Reading a Designed Interface: Substitutions in a Minibinder Against a SnoaL-like Protein

The target is a SnoaL-like domain-containing protein from Aspergillus, and the binder is a 64-residue, three-helix minibinder. All structures and outcomes here are computed, not measured, and the predicted effects on binding may be mistaken.

Target sequence: MAQREMPIEQTLLSKEDIHAIFKPLSDGDMATFFDNVADDVDWTVKGTFFQIAGHYTSKAELARAMSVLNTVWATPLKLVVTHILWDGSRAAVELKAEDTYCRNGLPFTNEYAWICRFNAENKIVELRAYMDTDFVTQAIAQNTQVD

Starting binder sequence: SKREELRAEARRIAEEIVRENPGATRLEKAELFLERADELGITSGSDLFAFQAYMFEALDALRQ

Predicted starting complex, target first:
């Protein structure tokens, strides 16, 4: 039998659990959100020509790859969940940037779909990040000259 | 707390970077900050995300 023995108390993710995992992002609290991500996460940023696109195999590697984005925003990036599809251990989470501005004043209104897989402790262990990569590329280009 | 300690350390490092590199761009300062994080042994991903956020808070505070 291929089905493994699972603890009877293993909890499948609820929609409420996913909202709780993502709530820190709506507050611009990136650090607290990443407490919900595994250290050895398999995180893929999509985009054939996107500067940040890549397959990252740890949270630390991802943190370093994201450093250029810290030069873009004048205010913390706030990502609000707009829609969730989920099946107990996986979710497609749609996000929109809200109340976020680039250093040059551009309203940062980017949109995302993150395809997530969770472990038994409700940590993200795999994520494929889809987004409007052109918006981010333009935001980087417009803000790289600002001190 | 650990977060308070990270924030204080980020402020100290941001002050050093600005003082030692008066002509550096924000991107160059961000790169220098990551080098300092490595020297300090800040290697967990959660700590790196926090440390970077606090560094930019500190850089923005120092621009006045």
């Amino acid at each position: 039998m291929a089905q493994r023995e699972m603890p009877i108390e293993q909890t499948l993710l609820s929609k409420e659990d996913i909202h709780a995992i993502f709530k820190p992002l709506s507050d611009g609290d990136m650090a607290t959100f990443f407490d919900n991500v595994a250290d050895d996460v398999d995180w893929t940023v999509k985009g054939t020509f996107f500067q940040i696109a890549g397959h990252y195999t740890s949270k630390a590697e991802l943190a370093r790859a994201m450093s250029v984005l810290n030069t873009v925003w004048a205010t913390p990036l706030k990502l609000v969940v707009t829609h969730i599809l989920w099946d107990g251990s996986r979710a497609a989470v749609e996000l929109k940037a809200e109340d976020t501005y680039c250093r040059n004043g551009l309203p940062f209104t980017n949109e995302y779909a993150w395809i997530c897989r969770f472990n038994a402790e409700n940590k993200i262990v795999e994520l494929r990040a889809y987004m409007d990569t052109d918006f981010v590329t333009q935001a980087i280009a417009q803000n790289t000259q600002v001190d | 707390s650990k977060r308070e300690e990270l924030r204080a350390e980020a402020r100290r490092i941001a002050e050093e970077i600005v003082r030692e590199n008066p002509g550096a761009t924000r991107l160059e300062k961000a790169e220098l900050f990551l080098e300092r994080a490595d020297e300090l042994g800040i290697t967990s991903g959660s700590d790196l995300f926090a440390f970077q956020a606090y560094m930019f808070e500190a850089l923005d505070a120092l621009r006045q």

The starting design lays helices 2 and 3 against the target, with one contact from helix 1. At the center, binder Phe49 packs among target Met30, Phe34, Lys59, Leu62 and Ala63, and Leu48 sits beside it on Ala60 and Ala63. Ser46 hydrogen-bonds to Asp35 and Lys59, and Gln52 to Asn70 and the backbone of Ala63. Phe56 covers Asn70 and Thr71, while Leu27 rests on Thr71. Charge pairs ring this core: Arg3 with Asp35, Asp38 with Arg64, Lys29 with Asp147, and Asp60 with Arg103. Arg26 packs on Thr71, Arg103 and Asp147, and both it and Arg63 lie near the like-charged Arg103.

Each candidate below changes two residues of the current best design, called the template.

1. The substitutions are F49Y and F56Q, both in helix 3. Phe49 fills the central nonpolar patch; Phe56 packs on target Asn70 and Thr71. Is the pair expected to be affinity-enhancing or affinity-reducing?
Result: Expected to be reducing. Tyr49 keeps only Phe34 and Ala63. Gln56 stays on Asn70 and gains a hydrogen bond to Arg103, but Leu48 loses Ala60. A likely reason is that polar groups replace nonpolar surface in a greasy area. The template stays.

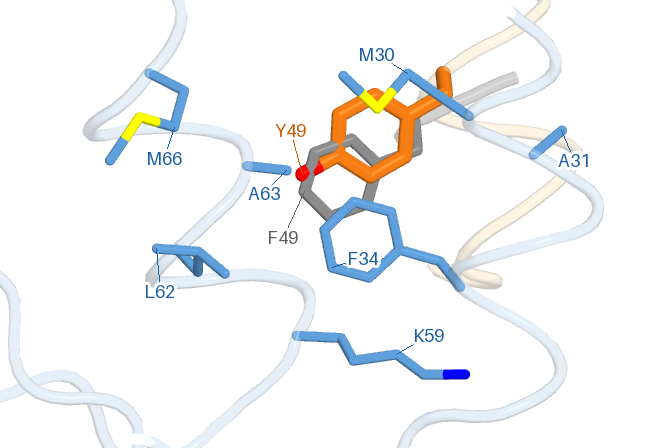
F49Y, with the old side chain in gray, the new one in orange, and target residues including Phe34, Lys59, Leu62 and Ala63 in blue. These views use one predicted model apiece and draw its polar contacts as dashes; some don't hold up in repeat predictions, and the text doesn't count them.

2. The substitutions are D38Y, in helix 2, and F49W, in helix 3. Asp38 forms a salt bridge with target Arg64, and Phe49 holds the central patch. Does the pair make this a weaker binder of the target?
Result: Yes, weaker, by prediction. The model does not settle on a reliable placement, so no new contacts can be read. Tyr38 cannot supply the negative charge that paired with Arg64, which may contribute; the share due to Trp49 is unknown. The template stays.

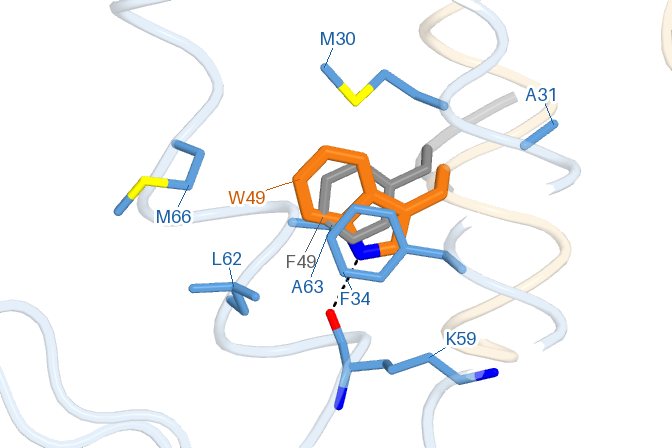
F49W beside target residues including Phe34, Lys59, Leu62 and Ala63.

3. F49W returns with a different partner, L34Y. Leu34, in helix 2, only grazes target Arg64 and Ser67 in the template. Would the pair make the binder better?
Result: Probably not; it is predicted to be worse. Again the placement is too uncertain to list contacts. Trp is bulkier than Phe, so crowding at the central patch is a plausible reason, though L34Y could also be responsible. The template stays.

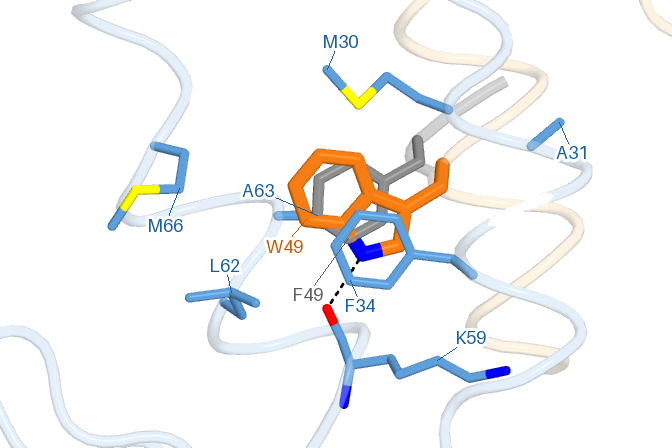
F49W, here made alongside L34Y, with target residues including Phe34, Leu62 and Ala63.

4. The substitutions are L27H, in helix 2, and G45E, at the start of helix 3. Leu27 packs on target Thr71. Gly45 has no side chain and lies just within reach of Lys59, Ala60 and Ala63. Is the pair expected to be affinity-enhancing or affinity-reducing?
Result: Expected to be reducing, by a large margin. The modelled placement is unreliable. Glu45 puts a sizeable side chain where there was none, so crowding is one possible cause, but the two substitutions cannot be separated. The template stays.

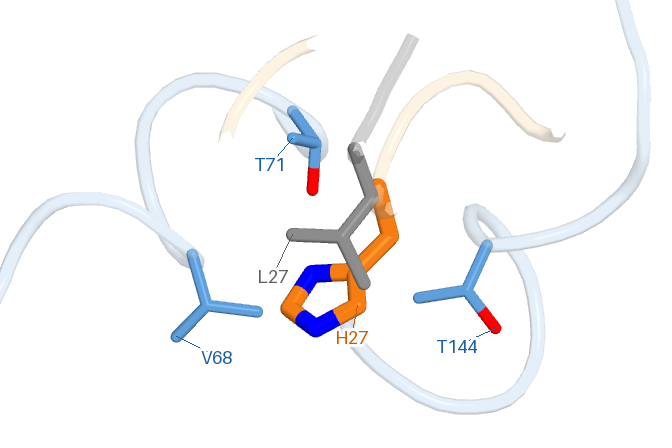
L27H near target residues Val68, Thr71 and Thr144.

5. The substitutions are R26W, in helix 2, and Q52Y, in helix 3. Arg26 packs on target Thr71, Arg103 and Asp147; Gln52 hydrogen-bonds to Asn70 and the backbone of Ala63. Does the pair make this a weaker binder of the target?
Result: Yes, a weaker one is predicted. Trp26 packs on Arg103, and its backbone hydrogen-bonds to Asp147. Tyr52 packs on Ala63, Arg64 and Ser67. Lys29 loses its salt bridge with Asp147. Removing Arg26's positive charge beside that acid may hurt, but Tyr52 is not cleared of blame. The template stays.

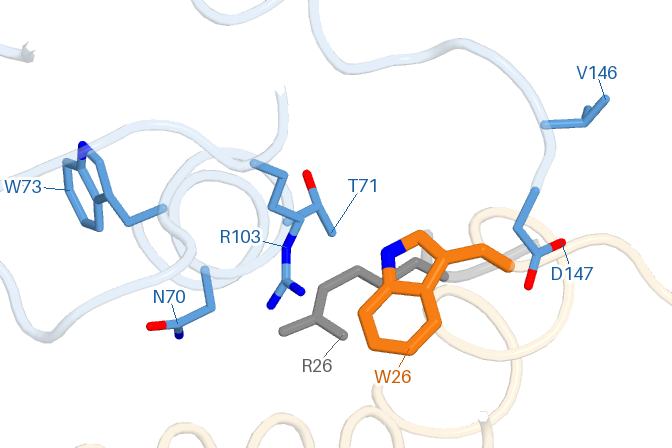
R26W near target residues including Thr71, Arg103 and Asp147.

6. The substitutions are R26Y and G45N. Arg26 has the same contacts as before, with Thr71, Arg103 and Asp147 of the target, and Gly45 again lies close to Lys59, Ala60 and Ala63. Would the pair make the binder better?
Result: Probably not; it is predicted to be far worse. No dependable new contacts emerge. Tyr26 lacks arginine's charge, and Asn45 adds bulk at a glycine; either could matter. The template stays.

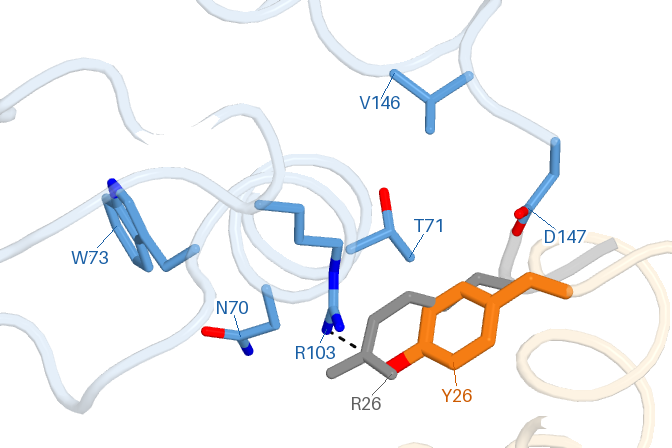
R26Y with target residues including Thr71, Arg103 and Asp147.

7. The substitutions are the neighbors G45E and S46W. Gly45 skirts target Lys59, Ala60 and Ala63, while Ser46 hydrogen-bonds to Asp35 and Lys59. Is the pair expected to be affinity-enhancing or affinity-reducing?
Result: Expected to be strongly reducing. The new placement cannot be trusted in detail. Two small residues become large ones side by side, so crowding is the simplest inference, without saying which contributes more. The template stays.

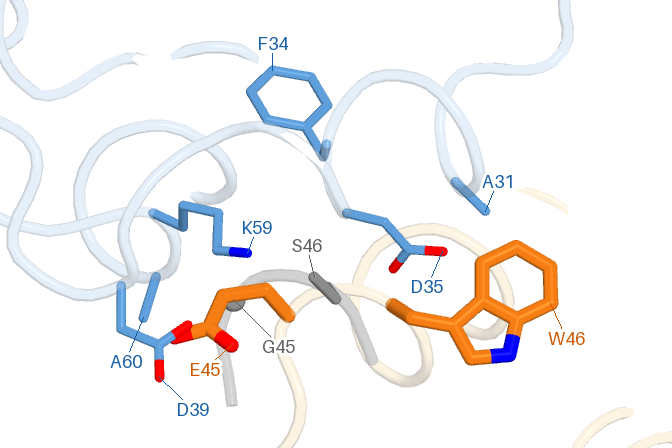
S46W and G45E, with target residues including Asp35, Lys59 and Ala60.

8. The substitutions are F49H and F56I, both in helix 3. Phe49 sits in the central patch, and Phe56 covers target Asn70 and Thr71. Does the pair make this a weaker binder of the target?
Result: Yes, weaker, by prediction. His49 still packs on Phe34, Lys59, Leu62 and Ala63 and hydrogen-bonds to the backbone of Lys59, while Ile56 keeps only Asn70. Binder Ala50 and Met55 gain packing on Ala31 and Asn70, but Ser46 loses Asp35 and Asp60 loses its salt bridge with Arg103. Those polar losses may outweigh the gains. The template stays.

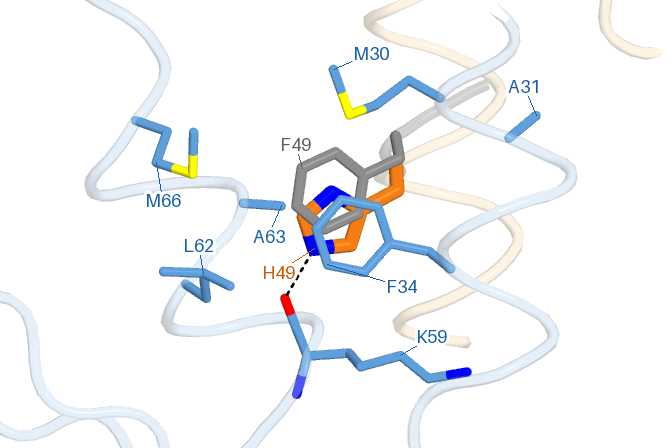
F49H near target residues including Phe34, Lys59, Leu62 and Ala63.

9. The substitutions are K29R, in helix 2, and F49Y. Lys29 forms a salt bridge with target Asp147; Phe49 fills the central patch. Would the pair make the binder better?
Result: Probably not; it is expected to be worse. The model gives no trustworthy contacts. K29R preserves the positive charge, so the added polarity of Tyr49 is the likelier suspect, though this is only an inference. The template stays.

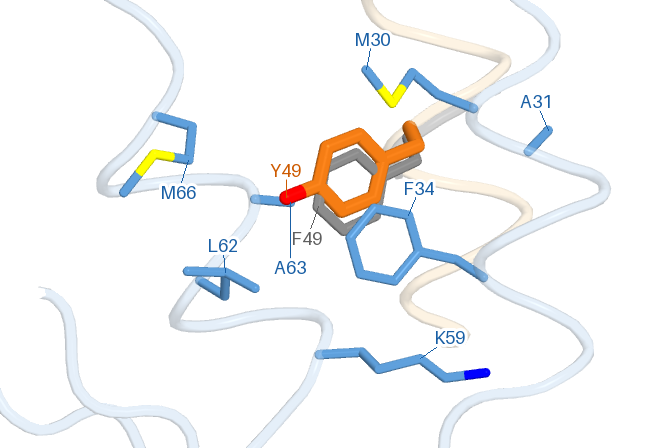
F49Y, here made alongside K29R, near target residues including Phe34, Lys59 and Leu62.

10. The substitutions are R26H and L34A, both in helix 2. Arg26 packs on target Thr71, Arg103 and Asp147; Leu34 lightly meets Arg64 and Ser67. Is the pair expected to be affinity-enhancing or affinity-reducing?
Result: Expected to be reducing. The placement is uncertain, so the contacts do not explain why. Histidine is shorter than arginine and usually less charged, and alanine offers less nonpolar surface than leucine; both changes could cost something. The template stays.

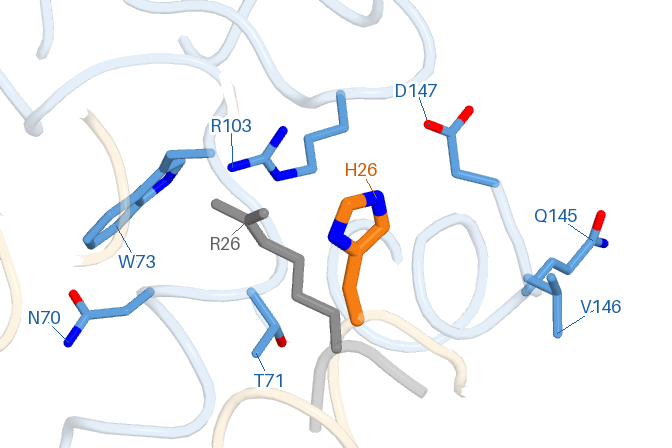
R26H with target residues including Thr71, Arg103 and Asp147.

11. The substitutions are R3L, in helix 1, and A30D, in helix 2. Arg3 forms a salt bridge with target Asp35, and Ala30 comes close to Thr71. Does the pair make this a weaker binder of the target?
Result: Yes, much weaker, by prediction. No reliable contacts can be listed for either new residue. Leucine cannot pair with the charge on Asp35, a probable loss, but the effect of Asp30 is not isolated. The template stays.

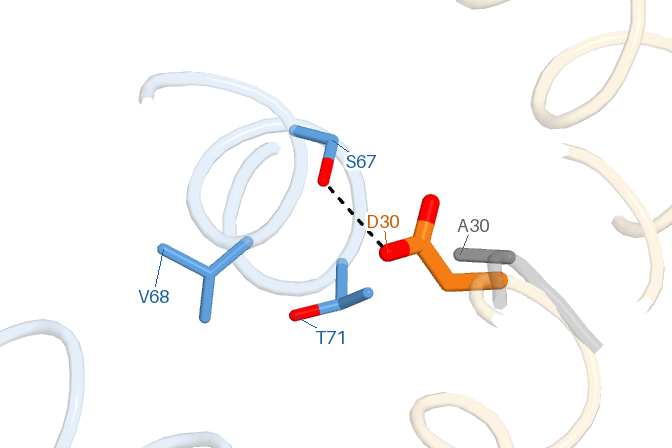
A30D near target residues Ser67, Val68 and Thr71.

12. G45E appears with R63A, near the end of helix 3. Gly45 borders target Lys59, Ala60 and Ala63; Arg63 lies near the like-charged Arg103. Would the pair make the binder better?
Result: Probably not; it is predicted to be far worse. The placement is again unclear. R63A removes a like-charge neighbor, which might have helped, so bulk at position 45 is a reasonable suspect. The template stays.

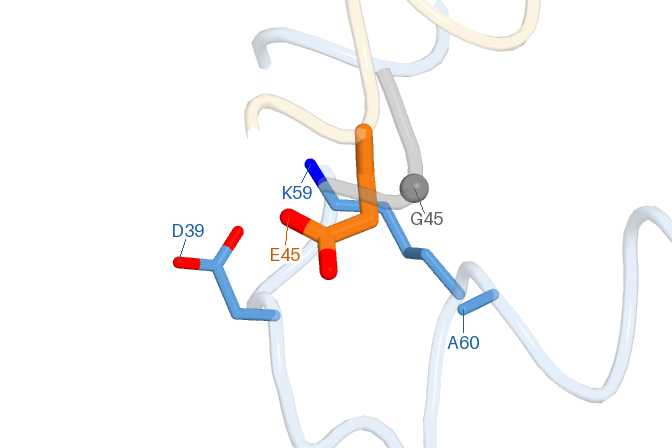
G45E with target residues Asp39, Lys59 and Ala60.

13. The substitutions are D38M, in helix 2, and F56Y, in helix 3. Asp38 pairs with target Arg64, and Phe56 packs on Asn70 and Thr71. Is the pair expected to be affinity-enhancing or affinity-reducing?
Result: Expected to be reducing. New contacts cannot be assigned with confidence. Methionine, being uncharged, cannot replace the salt bridge to Arg64, which may explain part of the loss; Tyr56 may add to it. The template stays.

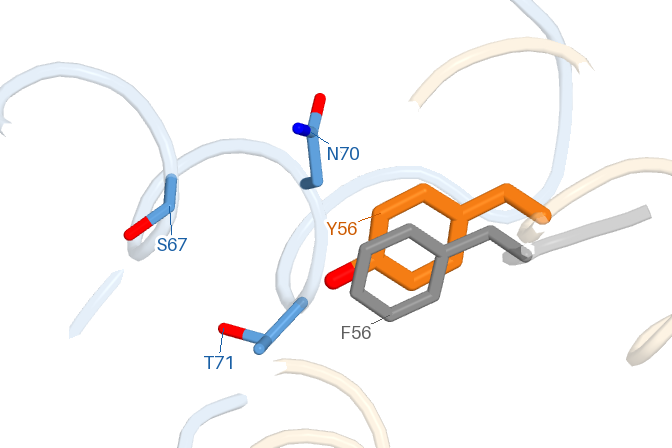
F56Y near target residues Ser67, Asn70 and Thr71.

14. The substitutions are S44D, in the loop before helix 3, and M55V, within helix 3. Neither Ser44 nor Met55 has a steady target contact. Does the pair make this a weaker binder of the target?
Result: No, a stronger one is predicted. Asp44 lies near the like-charged target Asp39, which would not be expected to help, and Val55 touches nothing steadily. Elsewhere, Arg26 gains a hydrogen bond to the backbone of Asn70. That may contribute, but the contacts do not fully explain the gain. Both substitutions enter the template.

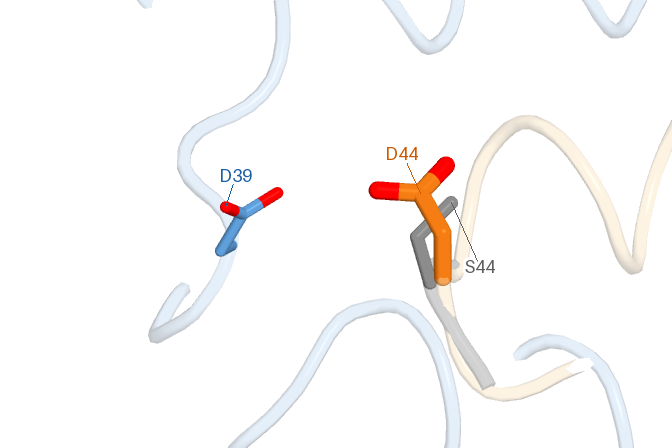
S44D with target residue Asp39.

15. The substitutions are L27V, in helix 2, and I42K, in the loop before helix 3. Leu27 packs on target Thr71, and Ile42 brushes Arg64. Would the pair make the binder better?
Result: Probably not; it is predicted to be worse. The binder is modelled in a different pose, with Val27 on Leu85, Trp86, Asp87, Arg90 and Ala91, and Lys42 without a steady contact. Lys42 would bring positive charge near Arg64 in the original pose, a possible reason for the shift. The template stays.

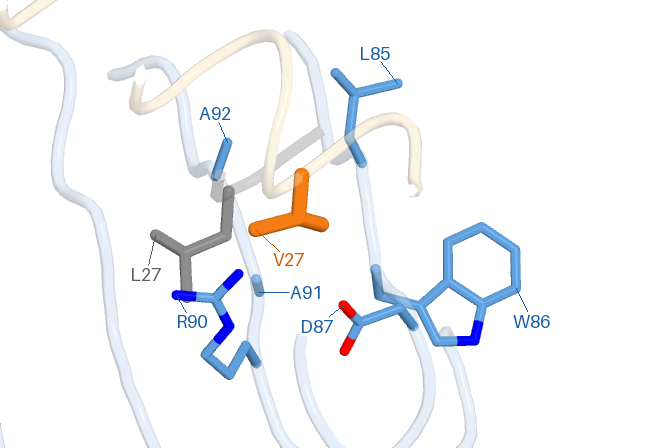
L27V, with the old binder laid onto the new pose, near target residues including Leu85, Trp86 and Arg90.

16. The substitutions are K2R, in helix 1, and K29Q, in helix 2. Lys2 has no steady target contact; Lys29 forms a salt bridge with target Asp147. Is the pair expected to be affinity-enhancing or affinity-reducing?
Result: Expected to be enhancing. Neither Arg2 nor Gln29 makes a steady contact, and Arg26 loses its hydrogen bond to the backbone of Asn70. The visible contacts therefore do not explain the gain, although they suggest that the Lys29 salt bridge is dispensable. Both substitutions enter the template.

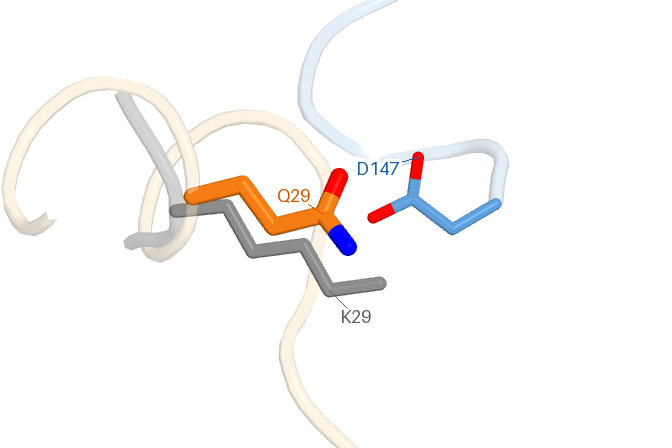
K29Q near target residue Asp147.

17. The substitutions are Q52F and D60E, both in helix 3. In the template, Gln52 hydrogen-bonds to target Asn70 and the backbone of Ala63 and packs on Ser67. Asp60 forms a salt bridge with Arg103. Does the pair make this a weaker binder of the target?
Result: No, a stronger one is predicted. Phe52 packs on Ala63, Arg64 and Ser67. Glu60 packs on Ala74, but loses Arg103 and lies near the like-charged Asp147. Ser46 gains a hydrogen bond to the backbone of Phe34, and Phe56 packs on Thr71, while Leu34 loses Ser67. The added nonpolar surface of Phe52 is a plausible source of the gain. Both substitutions enter the template.

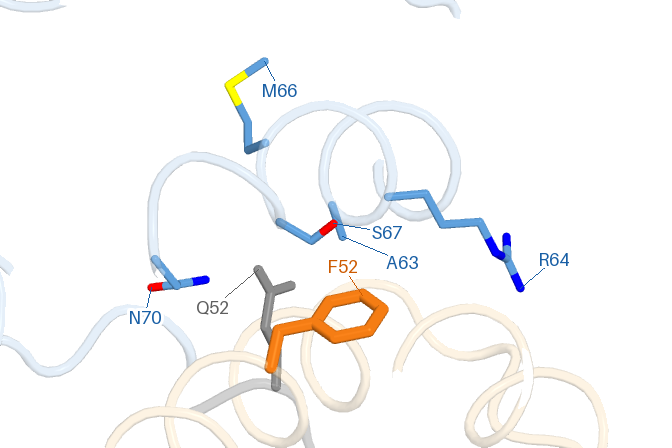
Q52F with target residues including Ala63, Arg64, Ser67 and Asn70.

18. The substitutions are N21H, in the loop before helix 2, and L59I, in helix 3. Neither Asn21 nor Leu59 steadily touches the target. Would the pair make the binder better?
Result: Probably not; it is predicted to be worse. His21 and Ile59 make no steady contacts either, so the interface offers no explanation. The template stays.

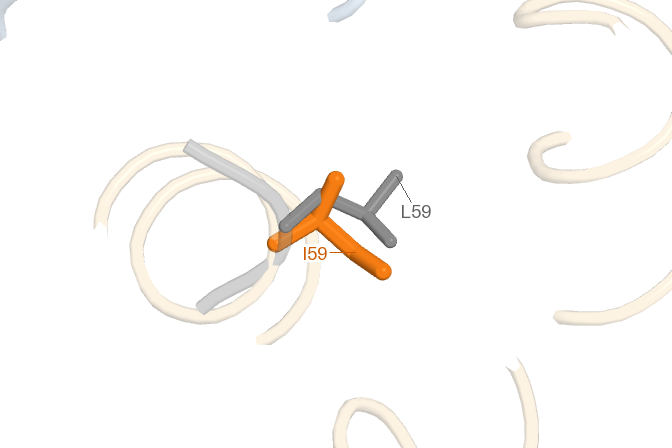
L59I, with no target residue close enough to be drawn.

The best design overall is therefore candidate 17, which carries K2R, K29Q, S44D, Q52F, M55V and D60E. It is predicted to be far better than the starting design, and its interface is modelled with confidence.

Final binder sequence: SRREELRAEARRIAEEIVRENPGATRLEQAELFLERADELGITDGSDLFAFFAYVFEALEALRQ

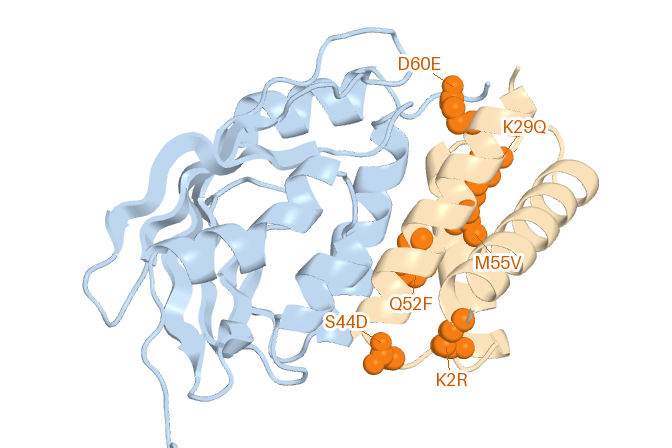
The whole final complex, with the target in pale blue, the binder in pale orange, and the side chains that differ from the start as orange spheres.

What does this target want from a binder? The predictions favor a nonpolar center on helix 3, edged by well-placed charges. Phe49 is the anchor, packing on target Phe34, Lys59, Leu62 and Ala63. Tyrosine, tryptophan and histidine there all appear in worse candidates, though always with a second substitution. Phe56, over Asn70 and Thr71, follows the same pattern: glutamine, isoleucine and tyrosine all accompany losses. At position 52, phenylalanine accompanies a gain and tyrosine a loss, yet both pack on the same target residues, so the partner substitutions may matter.

Small residues appear to suit the start of helix 3. Every candidate with glutamate or asparagine at Gly45 is predicted to be far worse, and Ser46, which hydrogen-bonds to Asp35, Lys59 and the backbone of Phe34, is best left small.

On helix 2, the predictions favor keeping Arg26, which forms a salt bridge with Asp147 in the final model, and Asp38, which pairs with Arg64. Uncharged or aromatic replacements accompany losses at both. Leu27 and Leu34 are also safer kept. Not every charge pair is essential, however: Lys29 and Asp60 give up theirs in improved candidates.

What to avoid, then, is bulk at Gly45, polar groups in the central patch, and loss of charge at Arg26 or Asp38. Because every candidate changes two residues, these remain predicted tendencies, not isolated effects. Some shifts, such as those from S44D with M55V or N21H with L59I, are not accounted for by contacts alone.